# Fitting a minibinder to a PIN family protein

How can a small protein cover a surface on which oily side chains lie among charged ones, and helices give way to loops? Burying nonpolar groups is favorable, but burying a charge or a backbone carbonyl without a partner has a cost. The target posing this problem is a putative toxin-antitoxin system toxin component of the PIN family, from Bacteria candidate phyla.

Target sequence: MLKIVIDTNVFVSATITEKGKPAQILKAWREKKLEVIISPEILKEIGQVVFRHKIKKISFWTEKERYQFIEDLARICILTSGSLQLKQAVKHTQDHKFLIAAIEGKADYVVTGDRHLRDLGAYKGIKIVSANEFLQILETKRRTR

Starting minibinder, 63 residues: MILKFSKKQQALYFFIIFLEGMFSEEGESLSPEQIEKLLEIFEEAGGDFEEVYRRFKEYLESQ

Backbone model:
């Protein structure tokens, strides 16, 4: 089963656009078609962003759906420590936490819209893809039955 | 490294981290007293995040 790290902004987008690519990725995760890797730093960021007043106002999620999302994360995600240190200049960016979680959890993909991460293409054998690219990958693997 | 907890331990860990992010000042941990209260609430509510969130928020607002 594919293991992925999801950029926090992909989670936010999933709460705003019901039929968008990010929302489809979360649906596949809840249907147990893929596994999501998370670390303490990523979990904290998700809370700060998804529960931000401004995001809640434009989100189509109800309060119950937001609570259920956190409960699902706690029950289903592969938990990593986030303790690995990247000894490069990159360690001063917000993006390190996603790469650290991906390495520690042995992710197949990092799913992000962030151009900085996307421009890497891959990191230590882990592919960095957009939500749209990931859904195409997931659909292709379904067809190989 | 991947952390291997029981289901209860993992849920508790996630709720602590999440609630620290929601209710603590930037970079601060919950106080020992706040952690003790959170553990009490978690045990009474089980893994029901909505109940834990609501009770812990009420506790903090009462302080």
């Amino acid at each position: 089963m594919l293991k992925i790290v999801i950029d926090t902004n992909v989670f936010v987008s999933a709460t705003i656009t019901e039929k968008g690519k990010p929302a489809q990725i979360l649906k596949a995760w809840r249907e147990k078609k893929l596994e999501v890797i998370i670390s303490p730093e990523i979990l904290k960021e998700i809370g700060q962003v998804v529960f931000r007043h401004k995001i809640k106002k434009i989100s189509f999620w109800t309060e119950k759906e937001r609570y259920q999302f956190i409960e699902d994360l706690a029950r289903i995600c592969i938990l990593t420590s986030g303790s690995l240190q990247l000894k490069q200049a990159v360690k001063h960016t917000q993006d390190h936490k996603f790469l650290i979680a991906a390495i520690e959890g042995k992710a197949d993909y990092v799913v992000t819209g962030d151009r900085h991460l996307r421009d890497l293409g891959a990191y230590k054998g882990i592919k960095i893809v957009s939500a749209n690219e990931f859904l195409q990958i997931l659909e292709t693997k379904r067809r190989t039955r | 490294m991947i952390l291997k907890f029981s289901k209860k331990q993992q849920a508790l860990y996630f709720f602590i981290i999440f609630l620290e992010g929601m209710f603590s000042e930037e970079g601060e941990s919950l106080s020992p007293e706040q952690i003790e209260k959170l553990l009490e609430i978690f045990e009474e509510a089980g893994g029901d995040f909505e109940e834990v969130y609501r009770r812990f928020k009420e506790y903090l607002e009462s302080q």

All structures and outcomes here come from computational prediction, with nothing measured in an assay. Each trial mutates the current lead, the best design so far, and is compared with it. Mutations always refer to the binder.

## The binder's helices and loops

Trial 1 combines Q10E in helix 1 with F49R in helix 3, and the result is expected to be a weaker binder. One mutation adds a negative charge, while the other trades an aromatic ring for a positive charge. Neither this variant nor the starting design has a reliably placed pose, so contacts cannot explain the decline. The start remains the current lead.

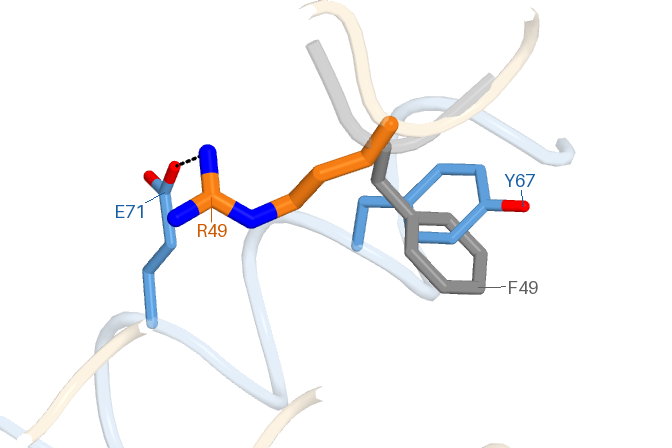
F49R near target Tyr67 and Glu71, with the old binder laid onto the new pose; the old side chain is gray, the new one orange and the target's residues blue. Throughout, dashed lines are the polar contacts of just the one model drawn; only those that persist from model to model count as bonds in the text.

Trial 2 pairs L3R, in the N-terminal loop, with Y13L in helix 1. A weaker binder is again expected. The loop gains a charge and the helix loses a ring, but with the pose still uncertain, neither can be singled out. Both are dropped.

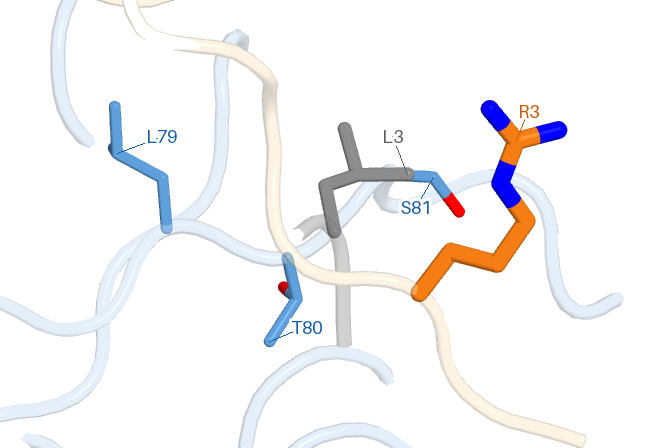
L3R with target Leu79, Thr80 and Ser81.

In trial 3, S29E leaves predicted binding about the same. An acid in this loop does not settle how the two proteins meet, and the serine stays.

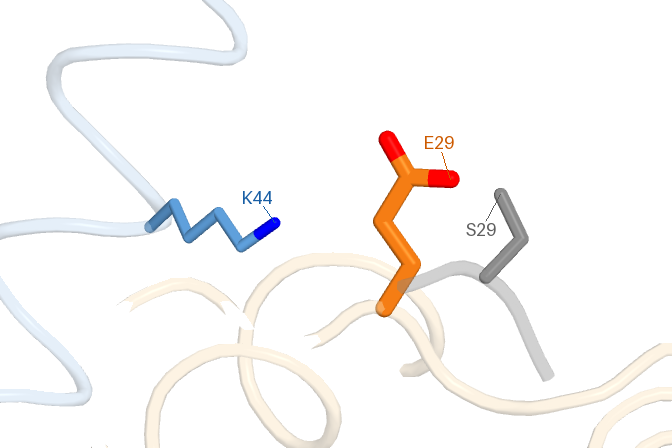
S29E with target Lys44.

F18Y, in trial 4, is expected to give a weaker binder. The mutation adds just a hydroxyl to a ring in helix 1. Without a dependable model of either complex, that group's surroundings are unknown, and the starting design stands.

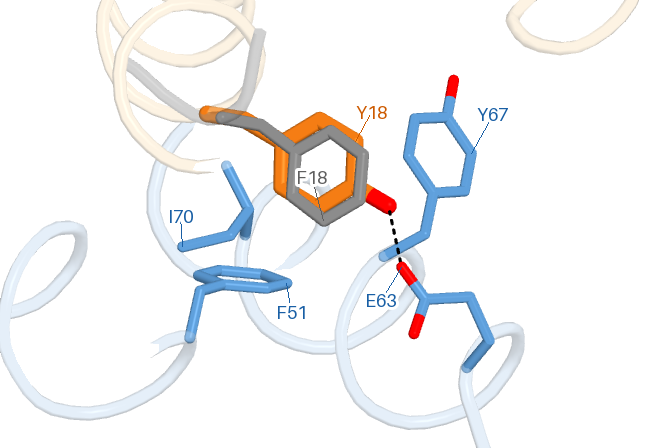
F18Y with target Phe51, Glu63, Tyr67 and Ile70, the old binder laid onto the new pose.

## The N-terminus and the face of helix 1

Trial 5 makes M1H and F14V, and this design is expected to be a much stronger binder. A well-defined pose now appears. Binder His1 forms a backbone-to-backbone hydrogen bond with target Ser81, with further hydrogen bonds involving backbone atoms to Ser81 and Glu104. In helix 1, Val14 rests against target Leu43 and Ala74.

A compact valine may let the helix seat where phenylalanine was too bulky, or the new terminus may help anchor the chain. The mutations arrive together, so the credit cannot be divided. Both enter the current lead.

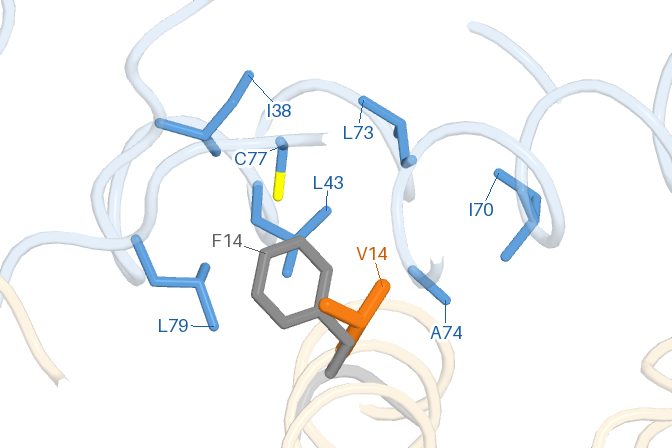
F14V among target Ile38, Leu43, Ile70, Leu73, Ala74, Cys77 and Leu79.

With F15N in trial 6, a far weaker binder is expected. Binder Phe15 lies against target Ile70 and Ala74, and with asparagine in its place the model no longer finds a convincing pose. A short, polar amide probably cannot cover this nonpolar patch as the ring does. Phe15 is retained.

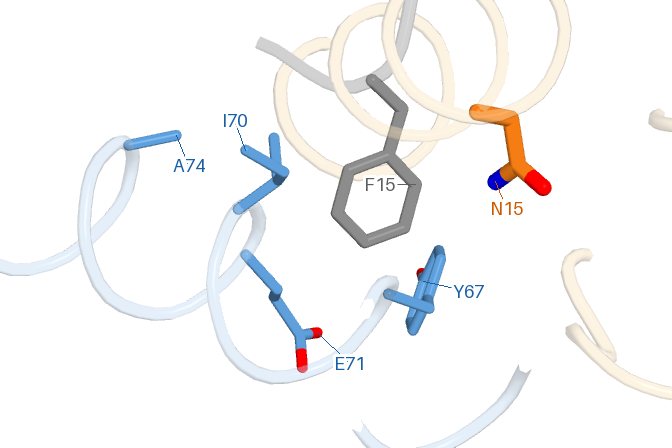
F15N with target Tyr67, Ile70, Glu71 and Ala74.

Trial 7 introduces M22V, which is expected to make a stronger binder. Methionine and valine at this position in helix 1 both contact target Gly47 and Phe51, so no new partner accounts for the gain. One possibility is that valine covers the same spot with less flexibility to lose on binding. Val22 is carried forward.

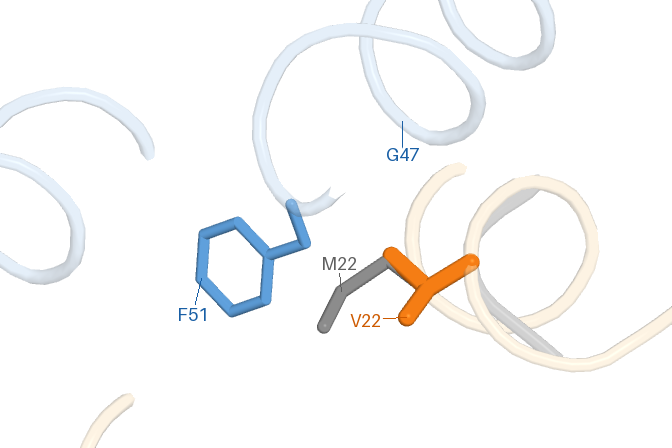
M22V with target Gly47 and Phe51.

Trial 8 changes two helix 1 residues, I17N and E20G, and the prediction is again for a stronger binder. Binder Ile17 touches target Pro40, Leu43 and Lys44, whereas Asn17 keeps only the proline and leucine. Binder Glu20 packs against Lys44 and forms a salt bridge with it, but Gly20 merely grazes it. Binder Phe18 also loses its contact with Leu43.

These losses do not explain an improvement, although exposed salt bridges often contribute little because water competes for both charges. The pair joins the current lead, with neither mutation shown to help alone.

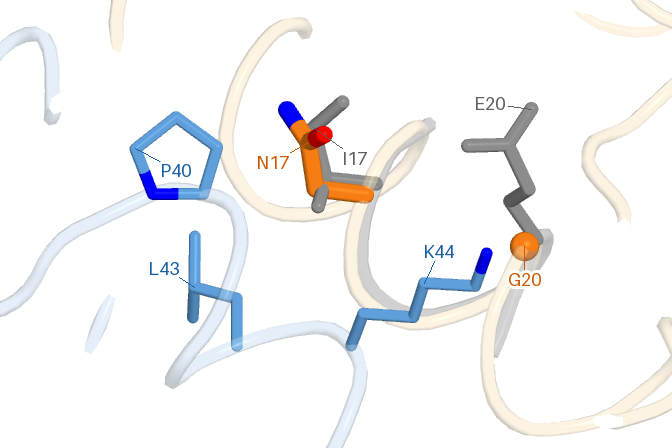
I17N and E20G with target Pro40, Leu43 and Lys44.

## Around the target's Ala74 to Ser81 stretch

In trial 9, I2F yields what is expected to be a weaker binder. Ile2, in the binder's N-terminal loop, nestles against target Ile78 and Gly105, while Phe2 finds no lasting partner. The neighboring His1 also loses its hydrogen bonds to Ser81 and Glu104. The larger, flat ring seems to fit poorly and dislodge the terminus, so isoleucine stays.

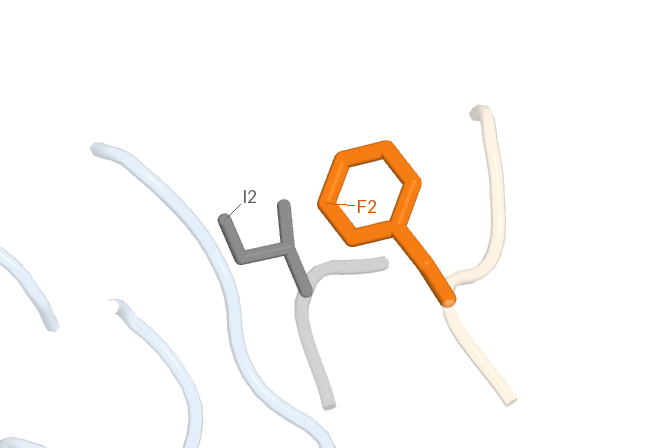
I2F, with the old binder laid onto the new pose and no target residue close enough to be drawn.

A Q10R mutation in trial 10 is expected to produce a stronger binder. Gln10, in helix 1, hydrogen-bonds to the backbone of target Ala74 and Cys77 and leans on Leu79. Arg10 keeps these interactions, adds a hydrogen bond to the backbone of Arg75 and also packs against Ala74. Elsewhere, binder Tyr13 gains a hydrogen bond to the backbone of target Thr80 and Val14 reaches Leu73, while binder Phe5 loses its packing against Leu79.

A target helix ends here, and a helix's C-terminal end offers unpaired carbonyls and a partial negative charge. Arginine, with its positive charge and several hydrogen-bond donors, plausibly suits that setting better than glutamine. This variant becomes the current lead.

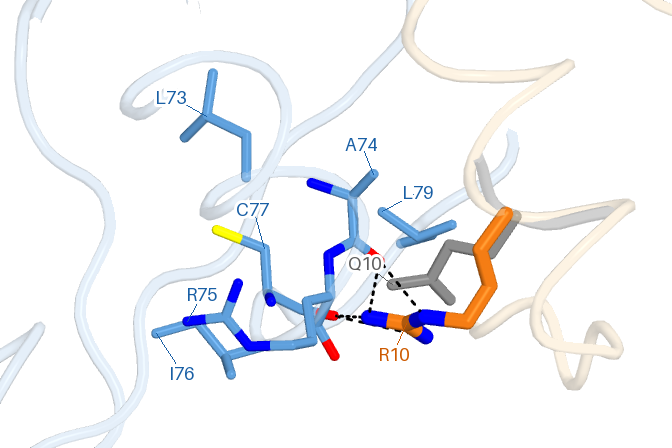
Q10R with target Leu73, Ala74, Arg75, Ile76, Cys77 and Leu79.

## Near target Lys44, Phe51 and Ile70

Trial 11 revisits S29E, now alongside E58A, and predicted binding is essentially unchanged. Binder residue 29 only brushes target Lys44 as either serine or glutamate, so a nearby opposite charge does not guarantee a salt bridge. Residue 58, in helix 3, has no consistent contact with the target in either form. Neither mutation is kept.

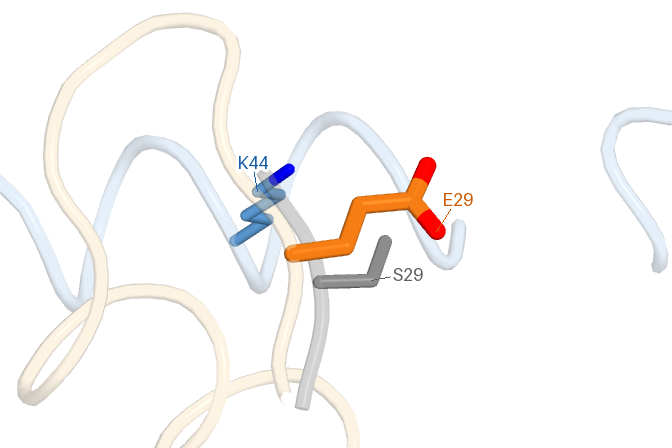
S29E with target Lys44.

Trial 12 combines F15R and G20Q, giving what is expected to be a much weaker binder. Binder Phe15 packs against target Ile70, but Arg15 makes only a glancing contact with Tyr67. Gln20, like the glycine it replaces, hardly reaches Lys44. Binder Phe49 loses its packing and backbone hydrogen bond with target Glu71, and the end of a like-charge encounter between binder Asp48 and Glu71 does not make up for the losses.

This trial cannot separate the two mutations. Together with F15N, however, it suggests that position 15 needs a nonpolar side chain. The current lead is unchanged.

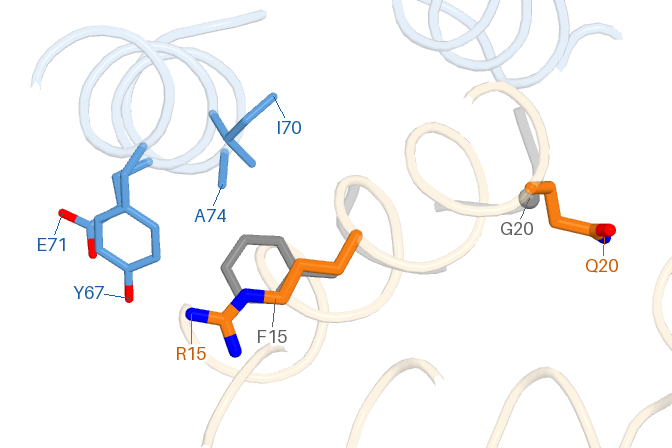
F15R and G20Q, with target Tyr67, Ile70, Glu71 and Ala74 drawn.

Trial 13 tests F18Y on the current lead, and this time a far weaker binder is expected. Binder Phe18 sits among target Ile46, Gly47, Phe51 and Ile70, but with tyrosine the pose becomes uncertain. The added hydroxyl may crowd this hydrophobic pocket, or be stripped of water without finding a partner. The direction agrees with trial 4, and phenylalanine stays.

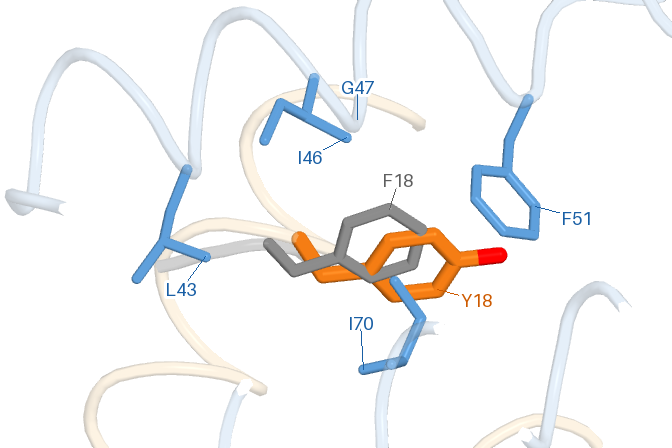
F18Y with target Leu43, Ile46, Gly47, Phe51 and Ile70, the variant laid onto the earlier design's pose.

Reversing a loop charge with E28K, in trial 14, makes no appreciable difference to predicted binding. Both residues hydrogen-bond to target Lys44 through the binder's backbone, which probably explains why the side chain matters so little. Glu28 remains.

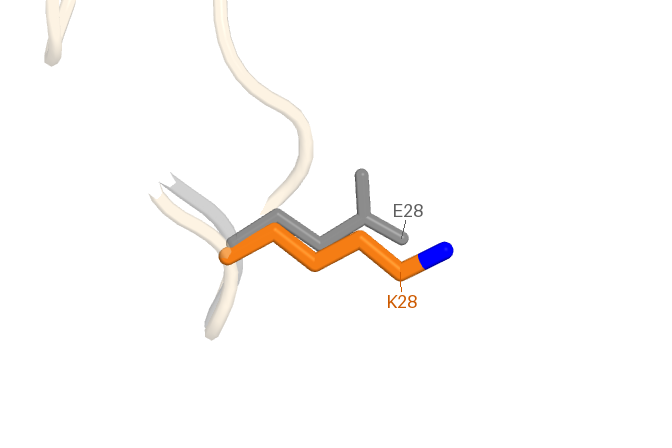
E28K, with no target residue close enough to be drawn.

## Around target Leu79 and Tyr67

Trial 15 makes Y13W and R54H, and the variant is expected to bind about as well as the current lead. Binder Tyr13 covers target Pro40, Leu43 and Leu79 and hydrogen-bonds to the backbone of Thr80. Trp13 keeps the packing and extends it to Ser39, but gives up the hydrogen bond. In helix 3, Arg54 has no stable partner, whereas His54 packs against target Tyr67 and hydrogen-bonds to it. Gains and losses may cancel, or each may be small. The pair is not adopted.

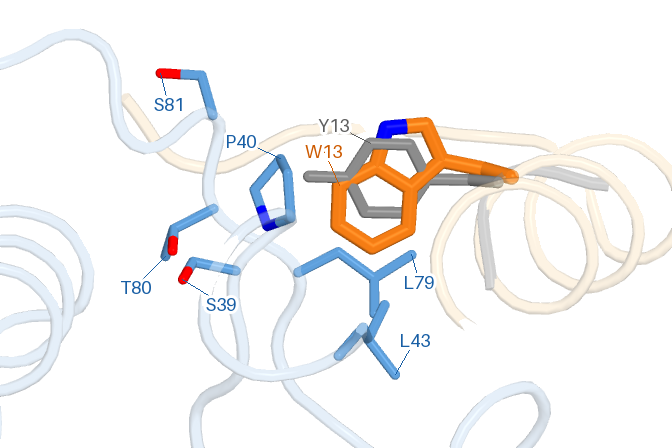
Y13W with target Ser39, Pro40, Leu43, Leu79, Thr80 and Ser81.

In trial 16, F5Y is expected to give an equally strong binder, or nearly so. Either ring in this N-terminal loop only skims target Leu79. Unlike at position 18, the extra hydroxyl can probably remain in water. Phe5 is kept.

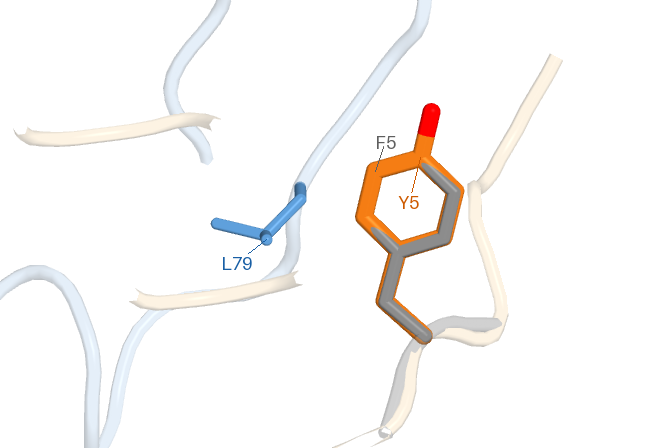
F5Y with target Leu79.

## What this target wants from a binder

The best design is the one from trial 10, carrying M1H, Q10R, F14V, I17N, E20G and M22V. It has a confidently modelled interface and is expected to be a much stronger binder than the start.

Final sequence: HILKFSKKQRALYVFINFLGGVFSEEGESLSPEQIEKLLEIFEEAGGDFEEVYRRFKEYLESQ

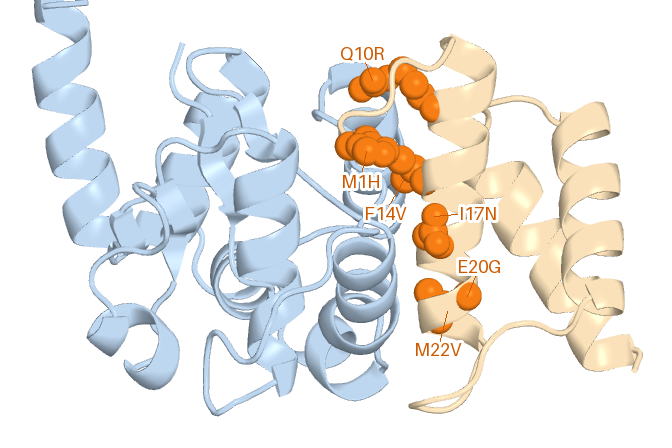
The whole final complex, with the target pale blue, the binder pale orange and side chains that differ from the start as orange spheres.

The predictions favor a nonpolar face on binder helix 1. Phe15 covers target Ile70, and Phe18 fills the pocket formed by Ile46, Gly47, Phe51 and Ile70. Compact valines accompany them: Val22 on Gly47 and Phe51, and Val14, never tested alone, on Leu43, Leu73 and Ala74. An aromatic residue at position 13 spans Pro40, Leu43 and Leu79.

Around this core, the models favor hydrogen bonds to the target's backbone. Binder Arg10 supplies donors to Ala74, Arg75 and Cys77. At the N-terminus, His1 and Leu3 pair backbone to backbone with target Ser81 and Leu79, while the branched Ile2 fits against Ile78 and Gly105. Binder Phe49, Glu50 and Tyr53 in helix 3 also meet target Tyr67, though their individual contributions are untested.

The predictions argue against polar or charged side chains at binder position 15, a hydroxyl on the ring at 18, and a bulky ring at 2. They show little reward for changing charges at 28 and 29, and no need to preserve the salt bridge from position 20 to target Lys44.